User: The target is a plasmid stabilization protein: MTIQWSLAAQRDLVRLADFLKPVNPRAAAQVVHNIIAAVEKLADFPELAPRIEGQDDRDIRSLMIGDYNLHYEIKGDSLLIVRIWHGREDR
The starting binder is a nanobody: EVQLVESGGGLVQPGRSLTLSCAASGFTFSIYNMGWYRQAPGKQRELVAAIYGGSTNYADSVKGRFTISRDNAKNSIYLQMNSLRPEDTALYYCAAWVEYVHIDLYWGQGTQVTVSS

A model of the two together, with the target as the first chain:
Amino acid sequence: MTIQWSLAAQRDLVRLADFLKPVNPRAAAQVVHNIIAAVEKLADFPELAPRIEGQDDRDIRSLMIGDYNLHYEIKGDSLLIVRIWHGREDR
Amino acid sequence: EVQLVESGGGLVQPGRSLTLSCAASGFTFSIYNMGWYRQAPGKQRELVAAIYGGSTNYADSVKGRFTISRDNAKNSIYLQMNSLRPEDTALYYCAAWVEYVHIDLYWGQGTQVTVSS
């Protein structure tokens, strides 16, 4: 599948990395790596997480990687990364 | 060692039924998501059915005909396949995965299902 990143998801990834860098730059790099690796796995196996109910006809799913929520949409042959946030953040 | 062992495949006529079984070992069975994938010759491996804790998901092509179930006491999942069609012919794989720090994904060796007159 083709991976696409929404503008919001790109900003989320930068924000999450920037939050960790002053405290633990290795952890910041590792979190980014783990999220990107998960996105690459989802491109091969997009149904690893269950579909979120109540999203009309959109196939939106949520995957936890460590403490991070990754929201994505399956649109035909495309995997759209919609949002990313830490589990302690409100959406 | 994680092991997934599929069984129950075979040659059947169209319209008949077949039950696949997958016995799992080497991990804490109750915390893993599990499912069935299939791969026909010359095609990509595709999801057939998945069971995630309390919910399930099916490929559109099998909805209403196939049912996934889980038995934690036997560390097993099953795929009940009814109203089989020639297009269901494939190598069927059991899969197990969990999303901890990264995605851990394990596969069985596969069991062949052939639907032919």
Where do they meet?

Model: The target site includes helix residues Ala38 and Lys41, strand residues Arg61 and Leu63 to Ile65, and loop residues Phe45, Glu47 to Pro50 and Gly66. The nanobody meets it with CDR2, CDR3 and some framework. Numbering runs sequentially along each chain. All structures and binding effects here are predicted, not measured.

User: Is the Y100W design a stronger binder than the starting one?

Model: No, it is predicted to be weaker. Tyr100 in CDR3 makes a backbone-to-backbone hydrogen bond with target Gly66. With tryptophan there is no reliable binding pose, perhaps because the larger ring is hard to accommodate.

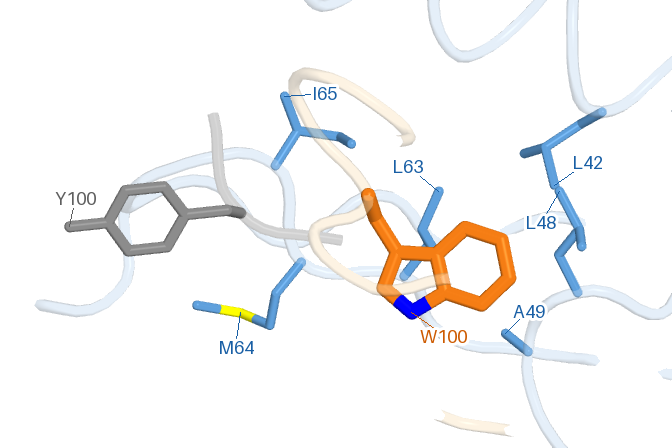
Y100W overlaid on the earlier pose near target Leu63, Met64 and Ile65, with the old side chain gray, the new orange and target residues blue. The close-ups each come from a single predicted structure, whose polar contacts are dashed; the description keeps to bonds found in a majority of the models.

User: How's binding affected by I103V?

Model: Negatively, in the prediction. CDR3's Ile103 nestles among target Ala38, Lys41, Leu48, Leu63 and Ile65. Valine, one carbon shorter, may underfill this largely nonpolar patch, and its placement is uncertain.

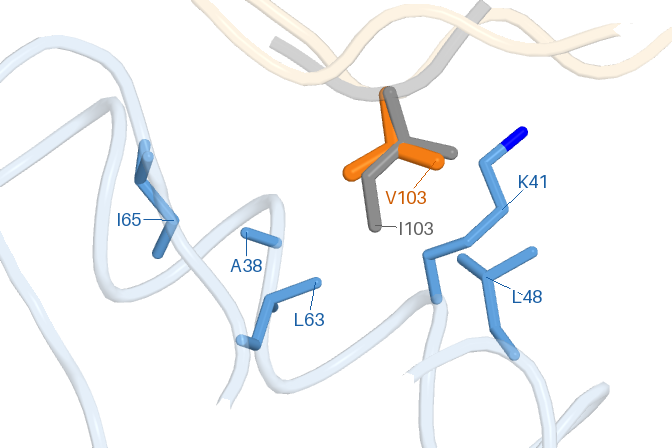
I103V with target Ala38, Lys41, Leu48, Leu63 and Ile65.

User: Is the effect of I103M on affinity positive, negative, or null?

Model: Negative, as modelled, with no dependable pose. Methionine is also nonpolar, but unbranched and flexible, which suggests that the patch needs isoleucine's shape too.

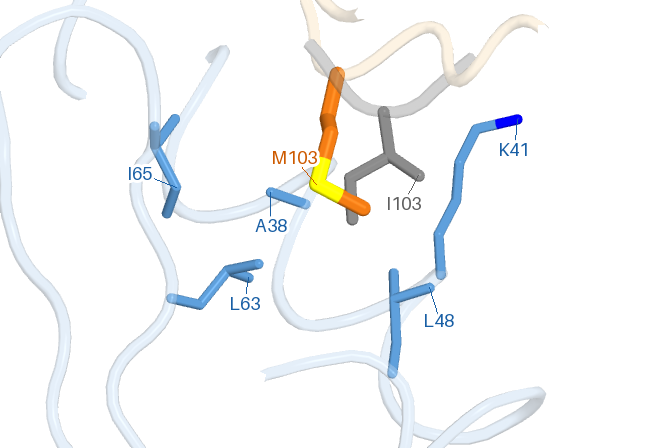
I103M with target Ala38, Lys41, Leu48, Leu63 and Ile65.

User: How does N57W affect the thermodynamic favorability of binding?

Model: It is predicted to go down. Asn57 in CDR2 only grazes target Glu47 and Arg61. Tryptophan leaves the complex unsettled; a bulky ring may suit these charged neighbors poorly.

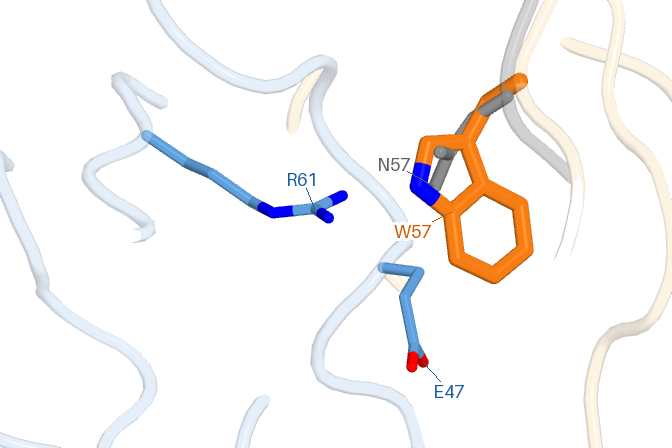
N57W overlaid near target Glu47 and Arg61.

User: Can the Y52V design out-bind the current lead?

Model: No, it is expected to fall short. CDR2's Tyr52 hydrogen-bonds to the backbone of target Glu47 and lies against Leu48, Ala49 and Pro50. Valine probably cannot cover that loop, and no clear pose emerges.

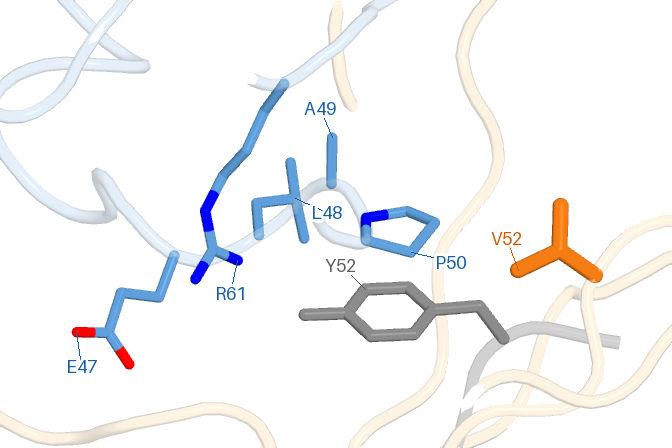
Y52V with target Glu47 to Pro50.

User: Does the Y52R design bind the target more tightly?

Model: No, computed binding is weaker and the geometry uncertain. Arginine has reach, but lacks the ring and may be repelled by target Arg51 and Arg61.

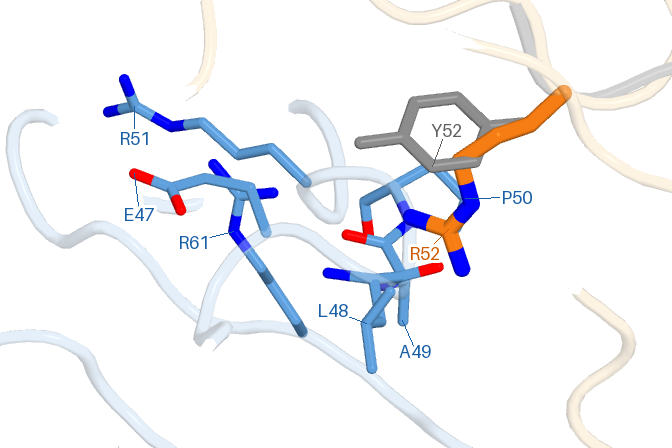
Y52R overlaid near target Glu47 to Arg51 and Arg61.

User: Is the Y52H design stronger than the current lead?

Model: No, weaker by prediction, with no trustworthy pose. Histidine keeps a ring, but a smaller, more polar one that may match the target's Leu48 to Pro50 less well.

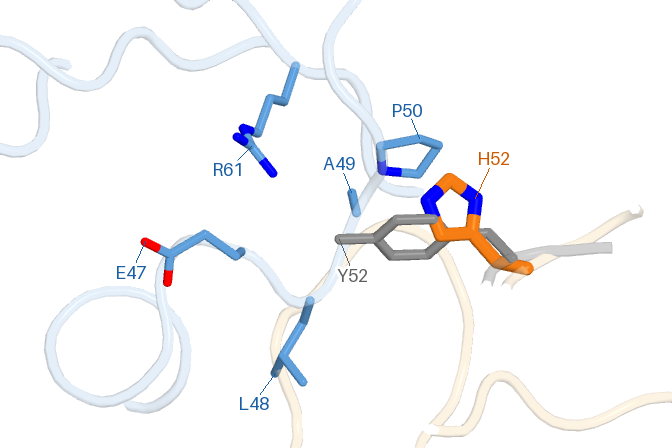
Y52H overlaid near target Glu47 to Pro50.

User: How's binding affected by W97M?

Model: Negatively, as computed. Trp97 in CDR3 rests on target Leu48 and hydrogen-bonds to its backbone. Methionine has neither the broad ring nor its NH donor, which may explain why the design cannot be placed reliably.

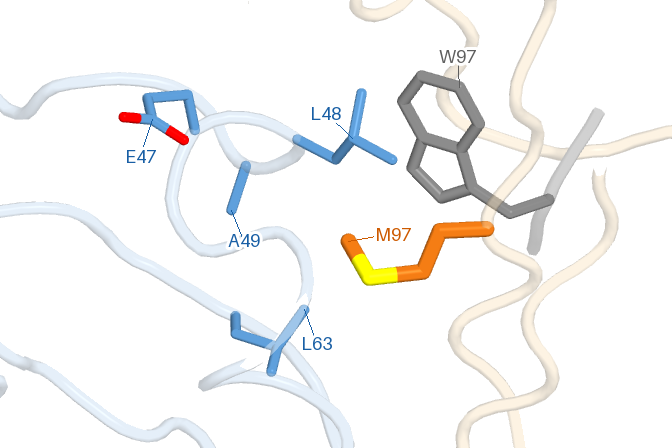
W97M with target Glu47, Leu48, Ala49 and Leu63.

User: Is Y52F positive, negative, or null for affinity?

Model: About null in the prediction, so the starting design remains the current lead. Phenylalanine loses the hydrogen bond to target Glu47 but still covers Leu48, Ala49 and Pro50, suggesting that the ring matters more than the hydroxyl. Elsewhere, binder Tyr37 and Ile103 lose contact with target Phe45 and Leu63 respectively, and binder Lys63 nears the like-charged target Arg51.

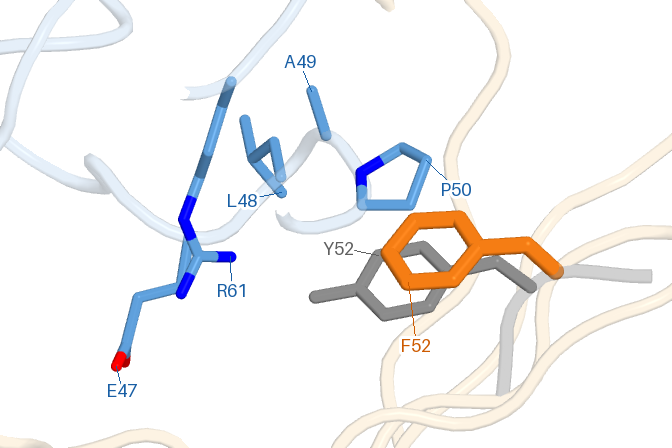
Y52F with target Glu47 to Pro50 and Arg61.

User: What does Y100G do to the favorability of binding?

Model: It goes up greatly, as modelled, and this design becomes the current lead. Gly100 keeps the backbone bond to target Gly66. Binder Glu99 gains a hydrogen bond to the backbone of target Met64, while target Lys41 gains one to binder Ile103's backbone and a contact with binder Leu105. Ile103 leaves target Ala38. Glycine's small size and backbone freedom may let CDR3 settle better.

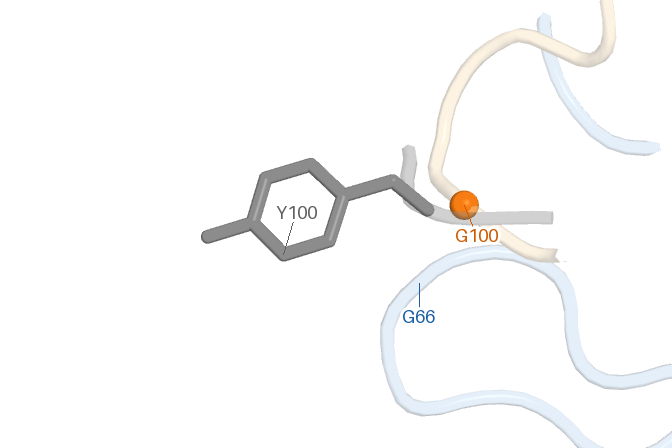
Y100G with target Gly66.

User: Can the G100M design out-bind this new lead?

Model: No, it is predicted to fall far short. Glycine's bond to target Gly66 gives way to an uncertain pose. Methionine, tyrosine and tryptophan all trail glycine, so a sizable side chain seems to hinder this loop.

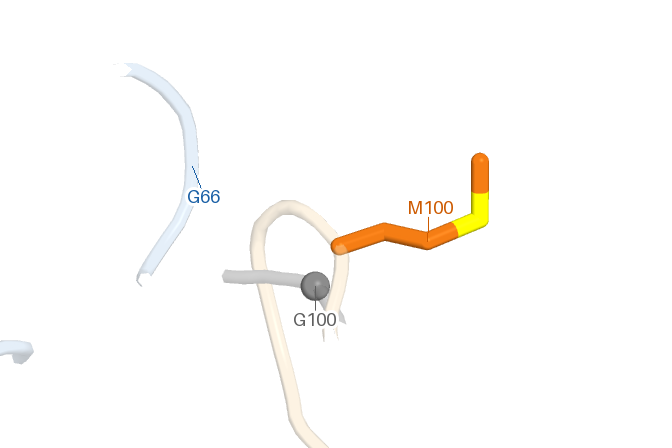
G100M overlaid near target Gly66.

User: Does the I103Y design bind more tightly than the current lead?

Model: No, modelled binding is far weaker. In the lead, Ile103 touches target Leu63 and bonds through its backbone to target Lys41. Tyrosine yields no convincing arrangement and is plausibly too large.

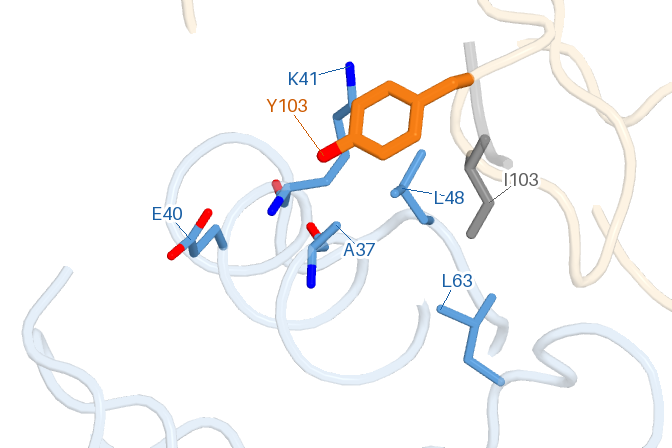
I103Y overlaid near target Lys41, Leu48 and Leu63.

User: With Gly100 in place, does W97M make a stronger binder?

Model: No, a far weaker one is predicted. Tryptophan still packs against and bonds to target Leu48, whereas methionine again gives no credible pose. Gly100 apparently cannot compensate.

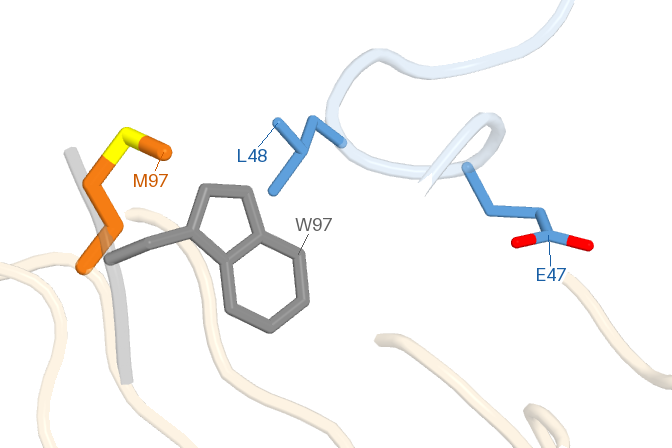
W97M overlaid near target Glu47 and Leu48.

User: How's binding affected by E99I?

Model: Positively, in the prediction, so Ile99 joins Gly100 in the current lead. Glu99 in CDR3 touches target Leu63 and Met64 and bonds to the latter's backbone; isoleucine keeps only the Leu63 contact. Binder Ile103 gains target Ala38 and Ile65 but loses Leu63 and its bond to Lys41, and binder Asn57 loses a hydrogen bond to target Arg61. A nonpolar neighbor may suit Leu63 better than a charge, though these mixed contacts do not clearly explain the gain.

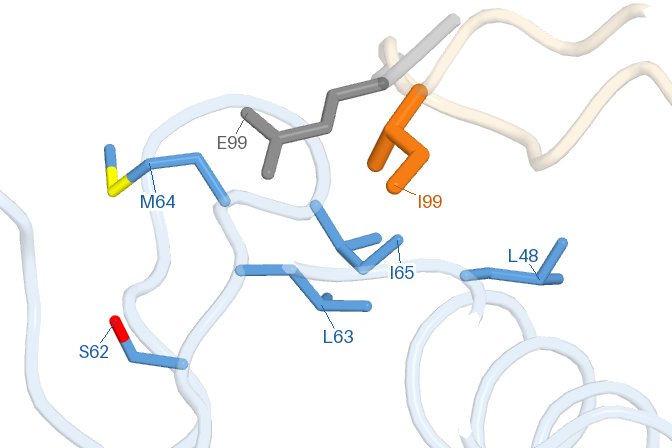
E99I with target Leu48 and Ser62 to Ile65.

User: Is the effect of W97I positive, negative, or null?

Model: Strongly negative for computed affinity, with the pose in doubt. Isoleucine's side chain cannot hydrogen-bond to target Leu48 as tryptophan's does, and being nonpolar seems insufficient here.

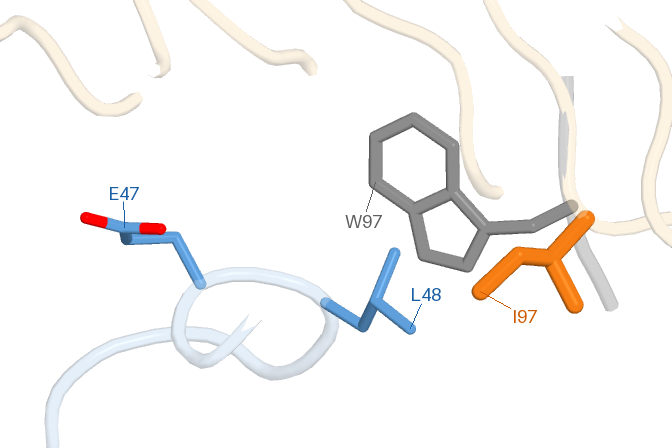
W97I overlaid near target Glu47 and Leu48.

User: How does the favorability of binding change with N57D?

Model: It is predicted to rise, and the edit is carried into the current lead. Where asparagine only brushes target Glu47 and Arg61, aspartate forms a salt bridge with Arg61. The side chains are nearly the same size, so charge is the likely cause.

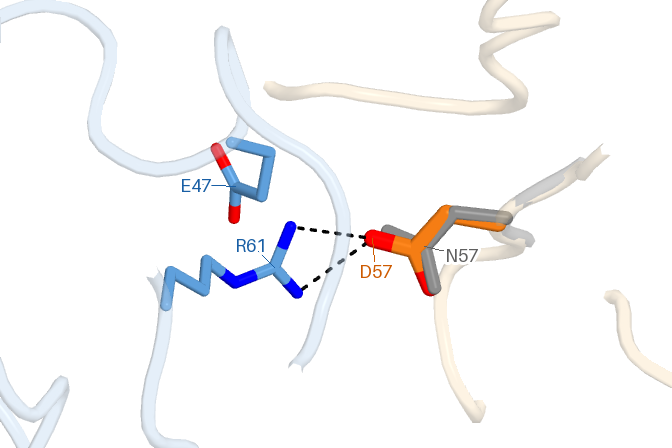
N57D with target Glu47 and Arg61.

User: Can the W97V design out-bind the current lead?

Model: No, it falls far short in the model and finds no definite pose. Valine is probably too small to replace tryptophan against target Leu48, and offers no side-chain hydrogen bond.

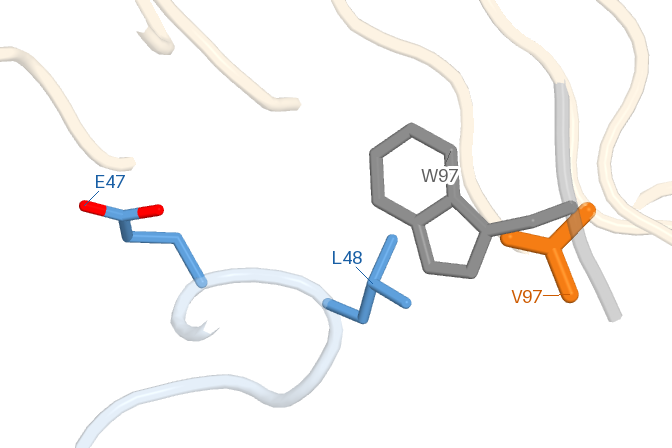
W97V overlaid near target Glu47 and Leu48.

User: Does the D57Y design hold the target more tightly?

Model: No, expected binding is far weaker. Tyrosine removes the charge that pairs with target Arg61, and its own contacts are unclear. Like tryptophan here, it may also be too bulky.

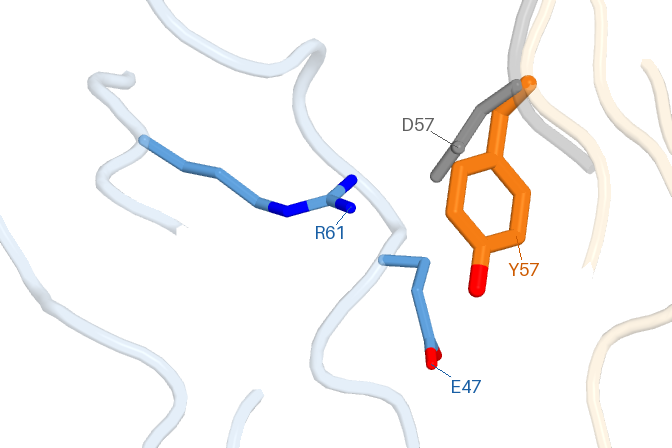
D57Y overlaid near target Glu47 and Arg61.

User: Which design is best overall?

Model: The one combining Y100G, E99I and N57D is predicted to bind far better than the start, with moderate confidence in its interface. Its sequence is: EVQLVESGGGLVQPGRSLTLSCAASGFTFSIYNMGWYRQAPGKQRELVAAIYGGSTDYADSVKGRFTISRDNAKNSIYLQMNSLRPEDTALYYCAAWVIGVHIDLYWGQGTQVTVSS

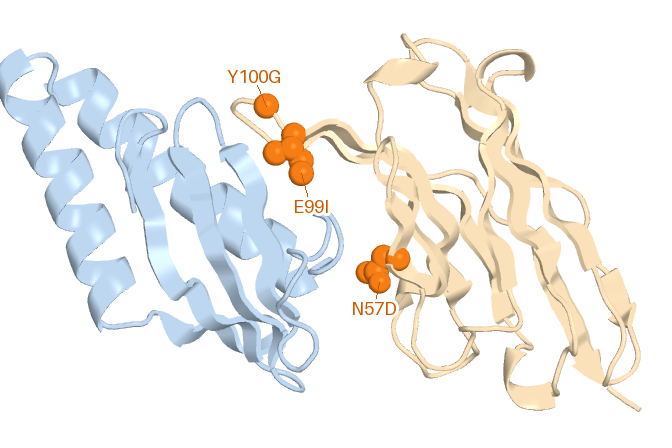
The final complex, with the target pale blue, the binder pale orange and side chains that differ from the start as orange spheres.

User: What does this target want from a binder?

Model: The predictions favor aromatic rings against the target loop from Glu47 to Pro50: tyrosine or phenylalanine at binder position 52, and tryptophan at 97 to pack and hydrogen-bond at Leu48. Isoleucines at binder positions 99 and 103 cover the nonpolar surface, glycine suits 100, and aspartate at 57 pairs with target Arg61. Binder Tyr37, Leu105 and Trp107 surround target Phe45, though no edit tests them.

On the binder, the predictions argue against valine, histidine or arginine at 52, large rings at 57, smaller nonaromatic residues at 97, bulky side chains at 100, and anything tested besides isoleucine at 103, whether shorter, unbranched or aromatic.